# Tuning a nanobody against a bacterial multi-ubiquitin domain-containing protein

The target is a multi-ubiquitin domain-containing protein from bacteria.

Target sequence: MAGPNGRASPAGPNLEAEGGPKMTDTPTLTEERKRPPRTYTITVNEDTEVTLTEHKLTGAEIKAATIDAGAPIQPDFVLSKVLPNGKQRIVPDDKQIHVEDGDEFWAVPGDDNS

Starting nanobody, numbered sequentially rather than by an antibody scheme: QVQLQESGGGLVQPGGSLRLSCAASGSTSSTFGMGWYRQTPGNQRELVATITSSGSTYYADSLKGRFTISRENAENTVYLQMNSLKPEDTAIYYCKYMLLLTDEIFDQYWGQGTQVTVSS

Folding the sequences together gives this model.
Amino acid sequence: MAGPNGRASPAGPNLEAEGGPKMTDTPTLTEERKRPPRTYTITVNEDTEVTLTEHKLTGAEIKAATIDAGAPIQPDFVLSKVLPNGKQRIVPDDKQIHVEDGDEFWAVPGDDNS
Amino acid sequence: QVQLQESGGGLVQPGGSLRLSCAASGSTSSTFGMGWYRQTPGNQRELVATITSSGSTYYADSLKGRFTISRENAENTVYLQMNSLKPEDTAIYYCKYMLLLTDEIFDQYWGQGTQVTVSS
């Protein structure tokens, strides 16, 4: 079963959008070698790095991955994402968002965390 | 704009007690919650305790039973009562205030930190 990284196998060979001669032209480079699976590293509560293999996750999935990474949070904590302006946006349990390397989140107790 | 004023830190012997306080002033019309974090040199800040606007509390597991967070009604002031202090509780303690701006966006404010030192 092709996971997220397999999205490109048949149709868009993730493996494959290649161009450029390579090496010859210049040096080297490069084609098509097998790459490791794409991962995304996020930080939760400043003290927990979470390595994710999916680009798109719900708030509940991010919290579950954070718990699996060893953070002392609970599923009913309120997850939020730190925005470029320094404010935070709440990520509901059922809302999918895209994650990128370096994204920062907080998961803290709250009164309204659905 | 929110301003935080922390107080109550200092030097105390093992077994002693301290009460930290943190008062939020300025535009504090709707709080999401307040809390205390602590940091030792070379480490990230770690959660000590939080209290929500409804009064629900949460404590880091290793500190449960020795520390109590509370809030004053009608004011944005939070307290941390720290009992049975041990040398490993030595840290800078930071107050955090979370101001709810909309139903989905909030600001987070940190105090400047107050030093707690537990040493004989």
């Amino acid at each position: 079963m092709a996971g997220p990284n397999g999205r490109a196998s048949p149709a868009g060979p993730n493996l494959e959008a290649e161009g450029g001669p390579k090496m010859t032209d210049t040096p080297t480079l490069t084609e098509e070698r097998k790459r490791p699976p794409r991962t995304y590293t996020i930080t939760v509560n400043e003290d927990t790095e979470v390595t994710l293999t999916e680009h798109k996750l719900t708030g509940a999935e991010i919290k579950a991955a954070t718990i699996d990474a060893g953070a002392p949070i609970q599923p009913d904590f309120v997850l939020s994402k730190v925005l470029p302006n320094g404010k935070q946006r709440i990520v509901p349990d059922d809302k999918q968002i895209h994650v990128e390397d370096g994204d920062e989140f907080w998961a803290v107790p709250g009164d309204d965390n659905s | 704009q929110v301003q935080l004023q922390e107080s109550g830190g200092g030097l105390v012997q093992p077994g002693g007690s301290l009460r930290l306080s943190c008062a939020a002033s300025g535009s504090t019309s709707s709080t999401f919650g307040m809390g205390w974090y602590r940091q030792t040199p070379g480490n990230q800040r770690e959660l000590v305790a939080t209290i929500t606007s409804s009064g629900s509390t949460y404590y880091a597991d290793s500190l449960k039973g020795r520390f109590t967070i509370s809030r004053e009604n009608a004011e944005n002031t939070v307290y941390l009562q720290m009992n049975s202090l041990k040398p490993e509780d030595t840290a800078i303690y930071y107050c955090k205030y979370m101001l709810l701006l909309t139903d989905e966006i909030f600001d987070q404010y940190w105090g400047q930190g107050t030093q707690v030192t537990v040493s004989s």

All structures and binding effects described here were computed, not measured.

## 1. F32Y/S53T/D107W

With F32Y/S53T/D107W, the binder's predicted hold on the target loosened sharply. In CDR1, F32 had rested against the target's V78, V108 and G110, whereas tyrosine made only glancing contact, perhaps because its hydroxyl suited this greasy patch poorly. In CDR2, T53 lost the hydrogen bonds that serine had made to target D111. In CDR3, W107 lay against target G86 and K87 without aspartate's salt bridge to the lysine. No single change could be blamed, and the starting design remained the incumbent, the best so far.

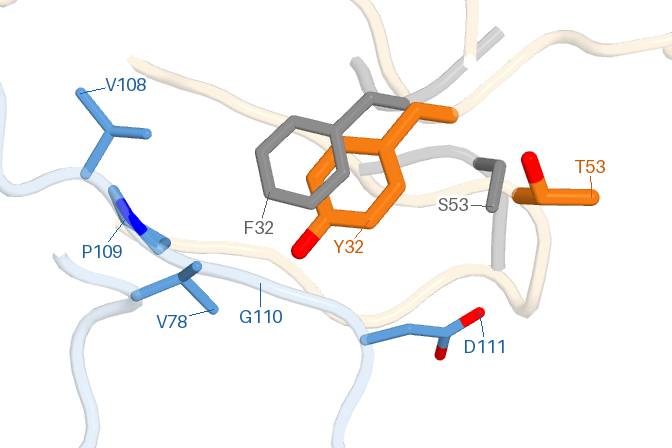
F32Y and S53T near target V78, V108 and P109 to D111, with old side chains in gray, new ones in orange and target residues in blue. Only one of the repeated predictions is pictured each time, with dashes for its possible hydrogen bonds; the text goes by what most predictions agree on, which may be fewer bonds.

## 2. T50V/S53T/Y58Q

The predicted effect of T50V/S53T/Y58Q was to weaken binding. In CDR2, V50 sat more firmly on target P109 than threonine had. Q58 reproduced tyrosine's hydrogen bond to the backbone of target P72 and its contacts with F77 and P109. T53 kept only the backbone hydrogen bond to target D111. The contacts explained little of the loss, though glutamine may have covered the nonpolar rings less well than tyrosine. The incumbent stayed.

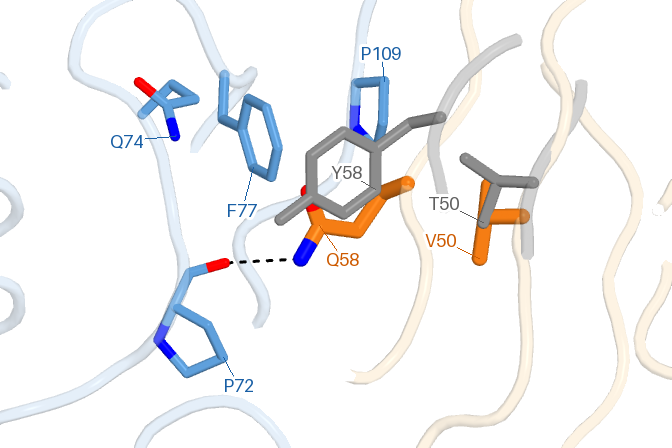
Y58Q and T50V beside target P72, Q74, F77 and P109.

## 3. T52S/Y58E

Once it carried T52S/Y58E, the binder was predicted to bind far more loosely. T52 had nestled against target P109, G110 and D111 and hydrogen-bonded to the aspartate. Serine, a methyl group smaller, only grazed them, and the binder's S54 also lost a hydrogen bond to D111. E58 still touched target F77 and P109 but gave up the bond to P72, and its charge was probably unwelcome on a nonpolar surface bordered by acids. Binder M98 gained contact with target V108, but the candidate was dropped.

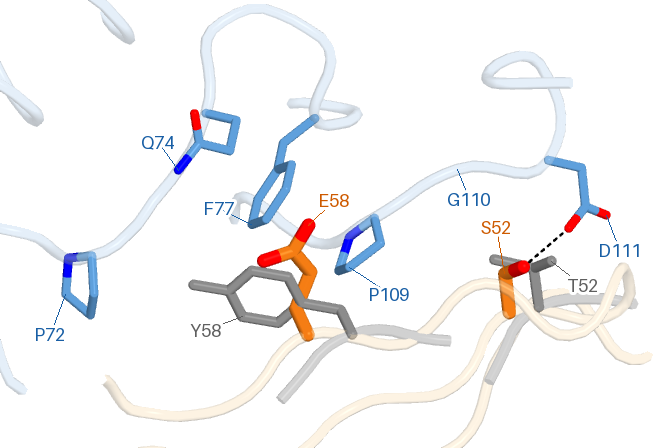
Y58E and T52S with target P72, Q74, F77 and P109 to D111.

## 4. L101V/E104P/F106Y

With L101V/E104P/F106Y in place, predicted binding fell steeply. All three changes lay in CDR3, which ran alongside a target strand. The shorter V101 no longer reached target K87. P104 preserved the backbone pairing with target I90 and leaned on R89 and I90. Y106 kept its backbone bond to target Q88 and its contact with I90, but stopped packing against S80 and Q88.

Elsewhere, binder Y58 met target P72 and M98 met Q88, while framework R45 lost its salt bridge to target E46. Backbone pairing was apparently not enough without well-fitted side chains. The incumbent was kept.

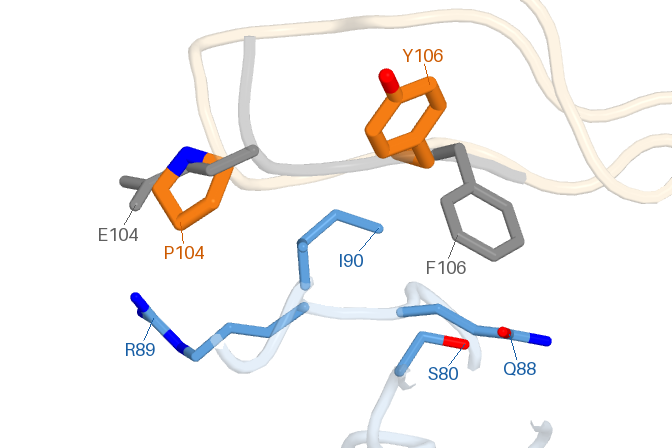
F106Y and E104P along target S80, Q88, R89 and I90.

## 5. F106H/Q108Y

The F106H/Q108Y candidate was predicted to perform far worse against the target than the incumbent, and no reliable placement was found for it. Binder F106 had covered target S80, Q88 and I90, and binder Q108 had hydrogen-bonded to Q88. A polar histidine or a bulky tyrosine might have disturbed that arrangement, but the new contacts could not be read. Neither change was retained.

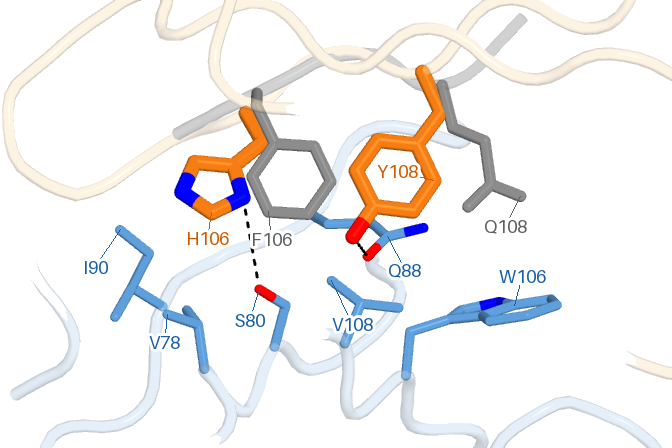
F106H and Q108Y among target V78, S80, Q88, I90, W106 and V108.

## 6. T50P/T52A/S54Y

With T50P/T52A/S54Y, the modelled grip on the target slackened. P50 settled onto target P109, while A52 lost that contact and the hydrogen bond to D111, though it still touched G110 and D111. Y54 kept the backbone bond to D111 but traded serine's side-chain bond for packing. Binder Y58 gained contacts with target P72 and Q74, and M98 with V108. The extra packing seemed not to repay the loss of small hydroxyl donors around the aspartate, and the incumbent stood.

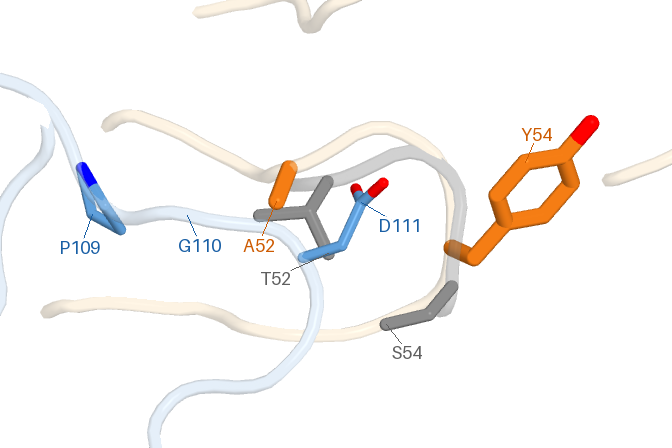
T52A and S54Y around target P109, G110 and D111.

## 7. Y58R/F106Q

What Y58R/F106Q did to predicted binding was weaken it severely, leaving no trustworthy model of the complex. The candidate removed the aromatic ring that had lain on target F77 and P109 and the one that had lain on I90. Polar replacements plausibly served these nonpolar partners badly, although their separate effects were unknown. The starting design continued as incumbent.

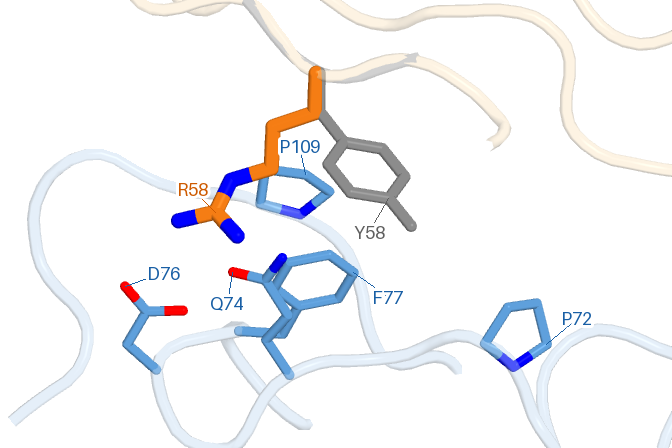
Y58R, laid onto the earlier design's pose, near target P72, Q74, D76, F77 and P109.

## 8. L101M/D107P

Once given L101M/D107P, the binder was expected to bind much more loosely, and its position on the target became uncertain. Both original residues had touched target K87, with D107 also forming a salt bridge. Proline restricts the backbone and lacks an amide hydrogen, so it may have distorted CDR3 next to the pairing between binder F106 and target Q88. A contribution from methionine could not be excluded. The candidate was set aside.

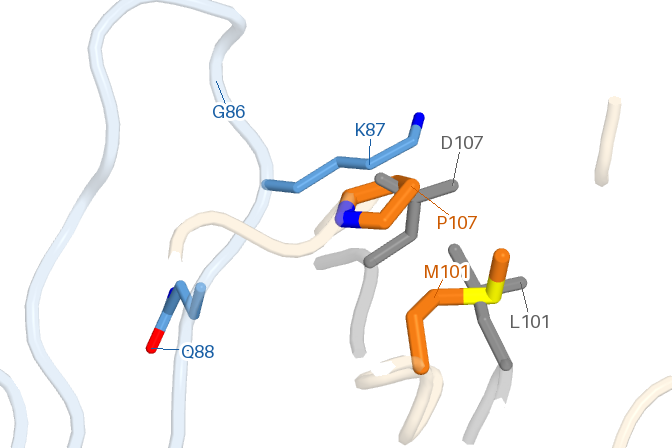
D107P and L101M, laid onto the earlier design's pose, beside target G86, K87 and Q88.

## 9. S53N/S54E/L101D

With S53N/S54E/L101D in place, computed binding dropped a long way. N53 and E54 kept their backbone bonds to target D111 but lost the serines' side-chain bonds. E54 also pressed a negative charge against that aspartate, a likely source of repulsion. D101 exchanged leucine's packing on target K87 for a salt bridge, which did not rescue the combination. The incumbent was unchanged.

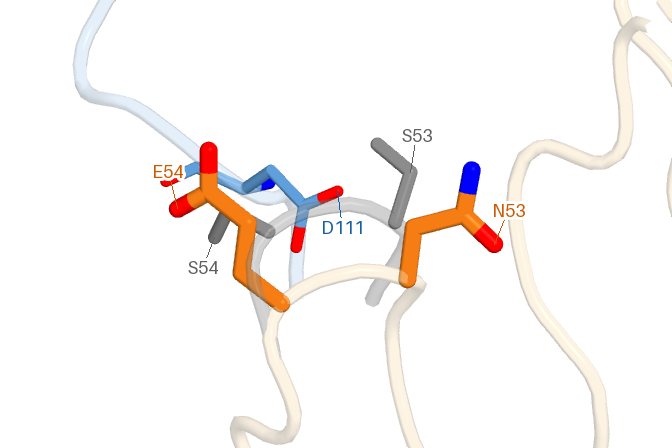
S54E and S53N next to target D111.

## 10. S56A/K96E/L101F

Against the target, S56A/K96E/L101F fared far worse than the incumbent in the prediction, with no dependable bound arrangement. In the binder, S56 had only brushed target D111, K96 had brushed W106 and V108, and L101 had rested on K87. These modest contacts did not explain so large a loss. Reversing the charge at 96 against an acid-rich target, or enlarging residue 101, could have contributed. None of the changes was kept.

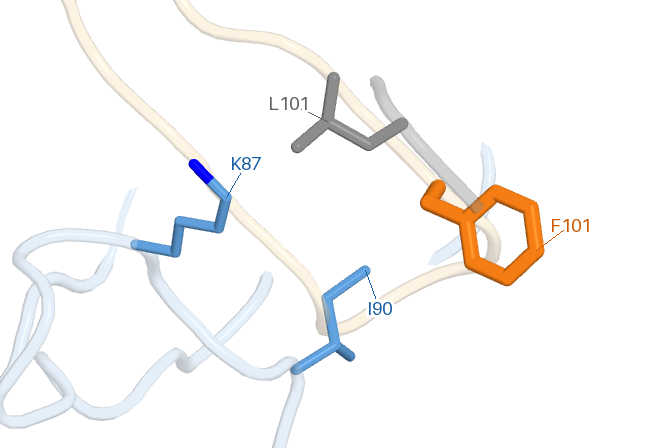
L101F, laid onto the earlier design's pose, near target K87 and I90.

## 11. E104D/D107Q

With E104D/D107Q, the binder's predicted hold on the target tightened. D104 maintained the backbone pairing with target I90. Q107 still lay against target K87 without the salt bridge, and binder Q108 gained packing on target Q88.

The salt bridge was therefore dispensable in this setting. Such exposed ion pairs often contribute little, because water solvates the separate charges well. The contacts did not clearly account for the gain or show which change produced it. This candidate became the incumbent, and both changes were carried forward.

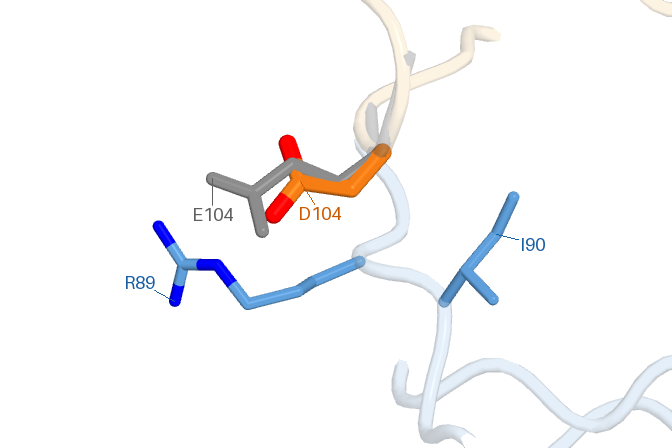
E104D beside target R89 and I90.

## 12. S56R/L100R

The computed effect of S56R/L100R was to leave binding about as it was. R56 skimmed target G110, D111 and D112 without forming a salt bridge. In CDR3, R100 just reached target I90, where leucine had made no lasting contact. Meanwhile, binder F32 lost its packing on target V108, and S53 lost its backbone bond to D111. Adding positive charge near an acidic loop was evidently not sufficient, and E104D/D107Q remained the incumbent.

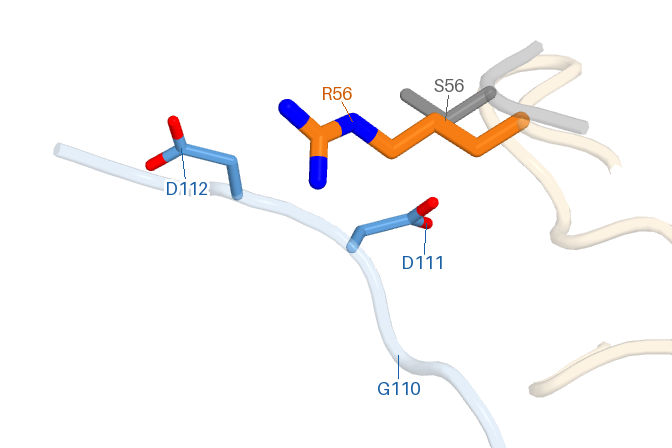
S56R near target G110, D111 and D112.

## 13. I105M/F106L/Q107P

Once I105M/F106L/Q107P was introduced, the binder was predicted to bind far more loosely, and it could not be positioned with confidence. The changes replaced consecutive CDR3 residues that had lain along target K87 to I90. Isoleucine favors an extended backbone, so losing it at 105 may have loosened the strand pairing. Proline at 107 had also accompanied an uncertain complex in candidate 8, making it a suspect, although it was never tested alone. The incumbent stayed.

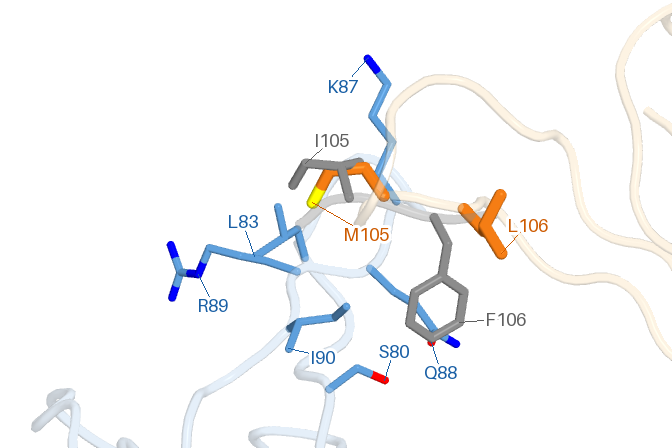
F106L and I105M with target S80, L83 and K87 to I90.

## 14. Y58R/D104E/I105N

With Y58R/D104E/I105N in place, predicted binding fell heavily, and the modelled placement was unreliable. D104E merely restored a residue that had paired with target I90 in the starting design. The likelier causes were the loss of Y58's ring from target F77 and P109, and of I105's nonpolar surface from the long side chains of target K87 and R89. The candidate was discarded.

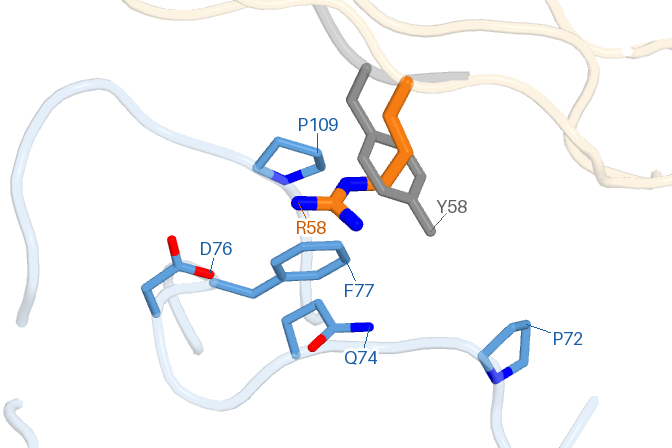
Y58R beside target P72, Q74, D76, F77 and P109.

## 15. G33N/S53G/S56R

The G33N/S53G/S56R candidate was predicted to perform better against the target than the incumbent. In CDR1, where glycine had made no stable contact, N33 packed against target V108 and hydrogen-bonded to the backbone of P109. G53 kept the backbone bond to target D111, showing that serine's hydroxyl was not required here. R56 formed a salt bridge with target D76 and a hydrogen bond to the backbone of G110. Binder F106 gained packing on target V78 and lost it on Q88, while Q107 left K87.

The same arginine had found no firm partner in candidate 12, so its usefulness seemed to depend on its companions. Perhaps N33 or the flexible G53 helped seat the loops. All three changes passed into the new incumbent.

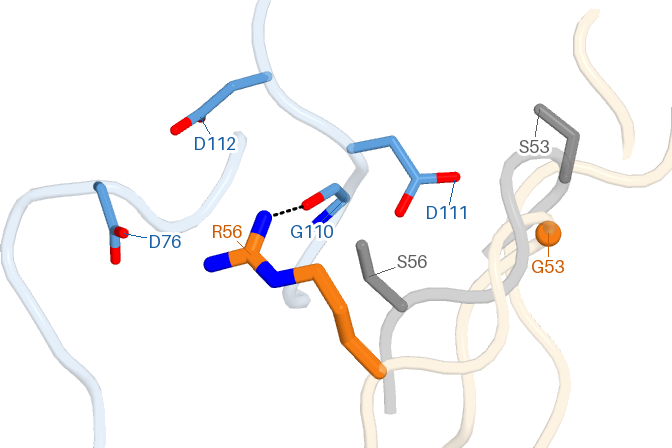
S56R and S53G with target D76, G110, D111 and D112.

## 16. M98L/F106L

With M98L/F106L, the predicted hold on the target was essentially unchanged. In CDR3, M98 had packed on target V108, whereas leucine only grazed V108 and Q88. L106 kept the backbone bond to target Q88 and the contact with I90, but lost V78 and S80. Binder F32 and N33 lost their packing on V108, while T50 gained contact with target P109.

An aromatic ring at 106 was thus not essential in this background, which suggested that F106L alone had not sunk candidate 13. The incumbent was retained.

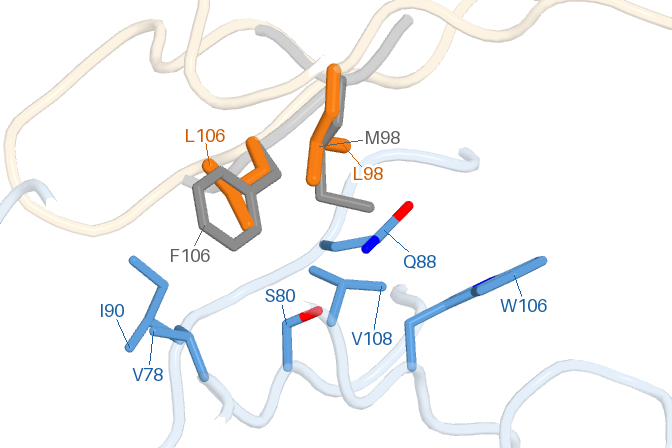
F106L and M98L among target V78, S80, Q88, I90, W106 and V108.

## The resulting design

The best design was candidate 15, which carried G33N/S53G/S56R/E104D/D107Q. It was predicted to bind far better than the starting nanobody, with a confidently modelled interface in which binder D104 also formed a salt bridge with target R89.

Final sequence: QVQLQESGGGLVQPGGSLRLSCAASGSTSSTFNMGWYRQTPGNQRELVATITGSGRTYYADSLKGRFTISRENAENTVYLQMNSLKPEDTAIYYCKYMLLLTDDIFQQYWGQGTQVTVSS

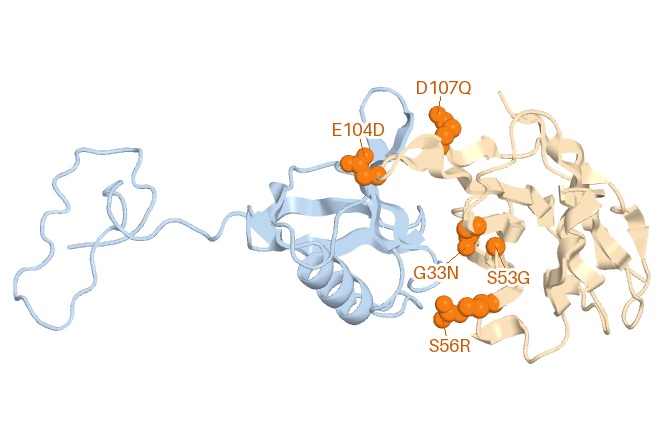
The whole final complex, with the target in pale blue, the binder in pale orange and side chains that differ from the start as orange spheres.

## What the target wants from a binder

Because changes always came in groups, preferences at single positions remained inferences. Along the target's K87 to I90 strand, the predictions favored backbone pairing from binder positions 104 and 106, supported by nonpolar side chains: leucine at 101, isoleucine at 105, and phenylalanine or leucine at 106. Aspartate at 104 with glutamine at 107 was the preferred pair.

Around the target's P109 to D111 loop, they favored small hydroxyl donors at binder positions 52 and 54, and tyrosine at 58 over target F77 and P109. Asparagine at 33, glycine at 53 and arginine at 56 helped as a set, with the arginine reaching target D76. Binder F32 and M98 covered target V108. Framework Y37 and W110 lay on target W106, and R45 paired with target E46, though these framework residues were never varied.

The predictions disfavored combinations that put an acid beside target D111, shrank binder residue 52, replaced Y58, placed proline at 107, or introduced polar side chains at 105 or 106.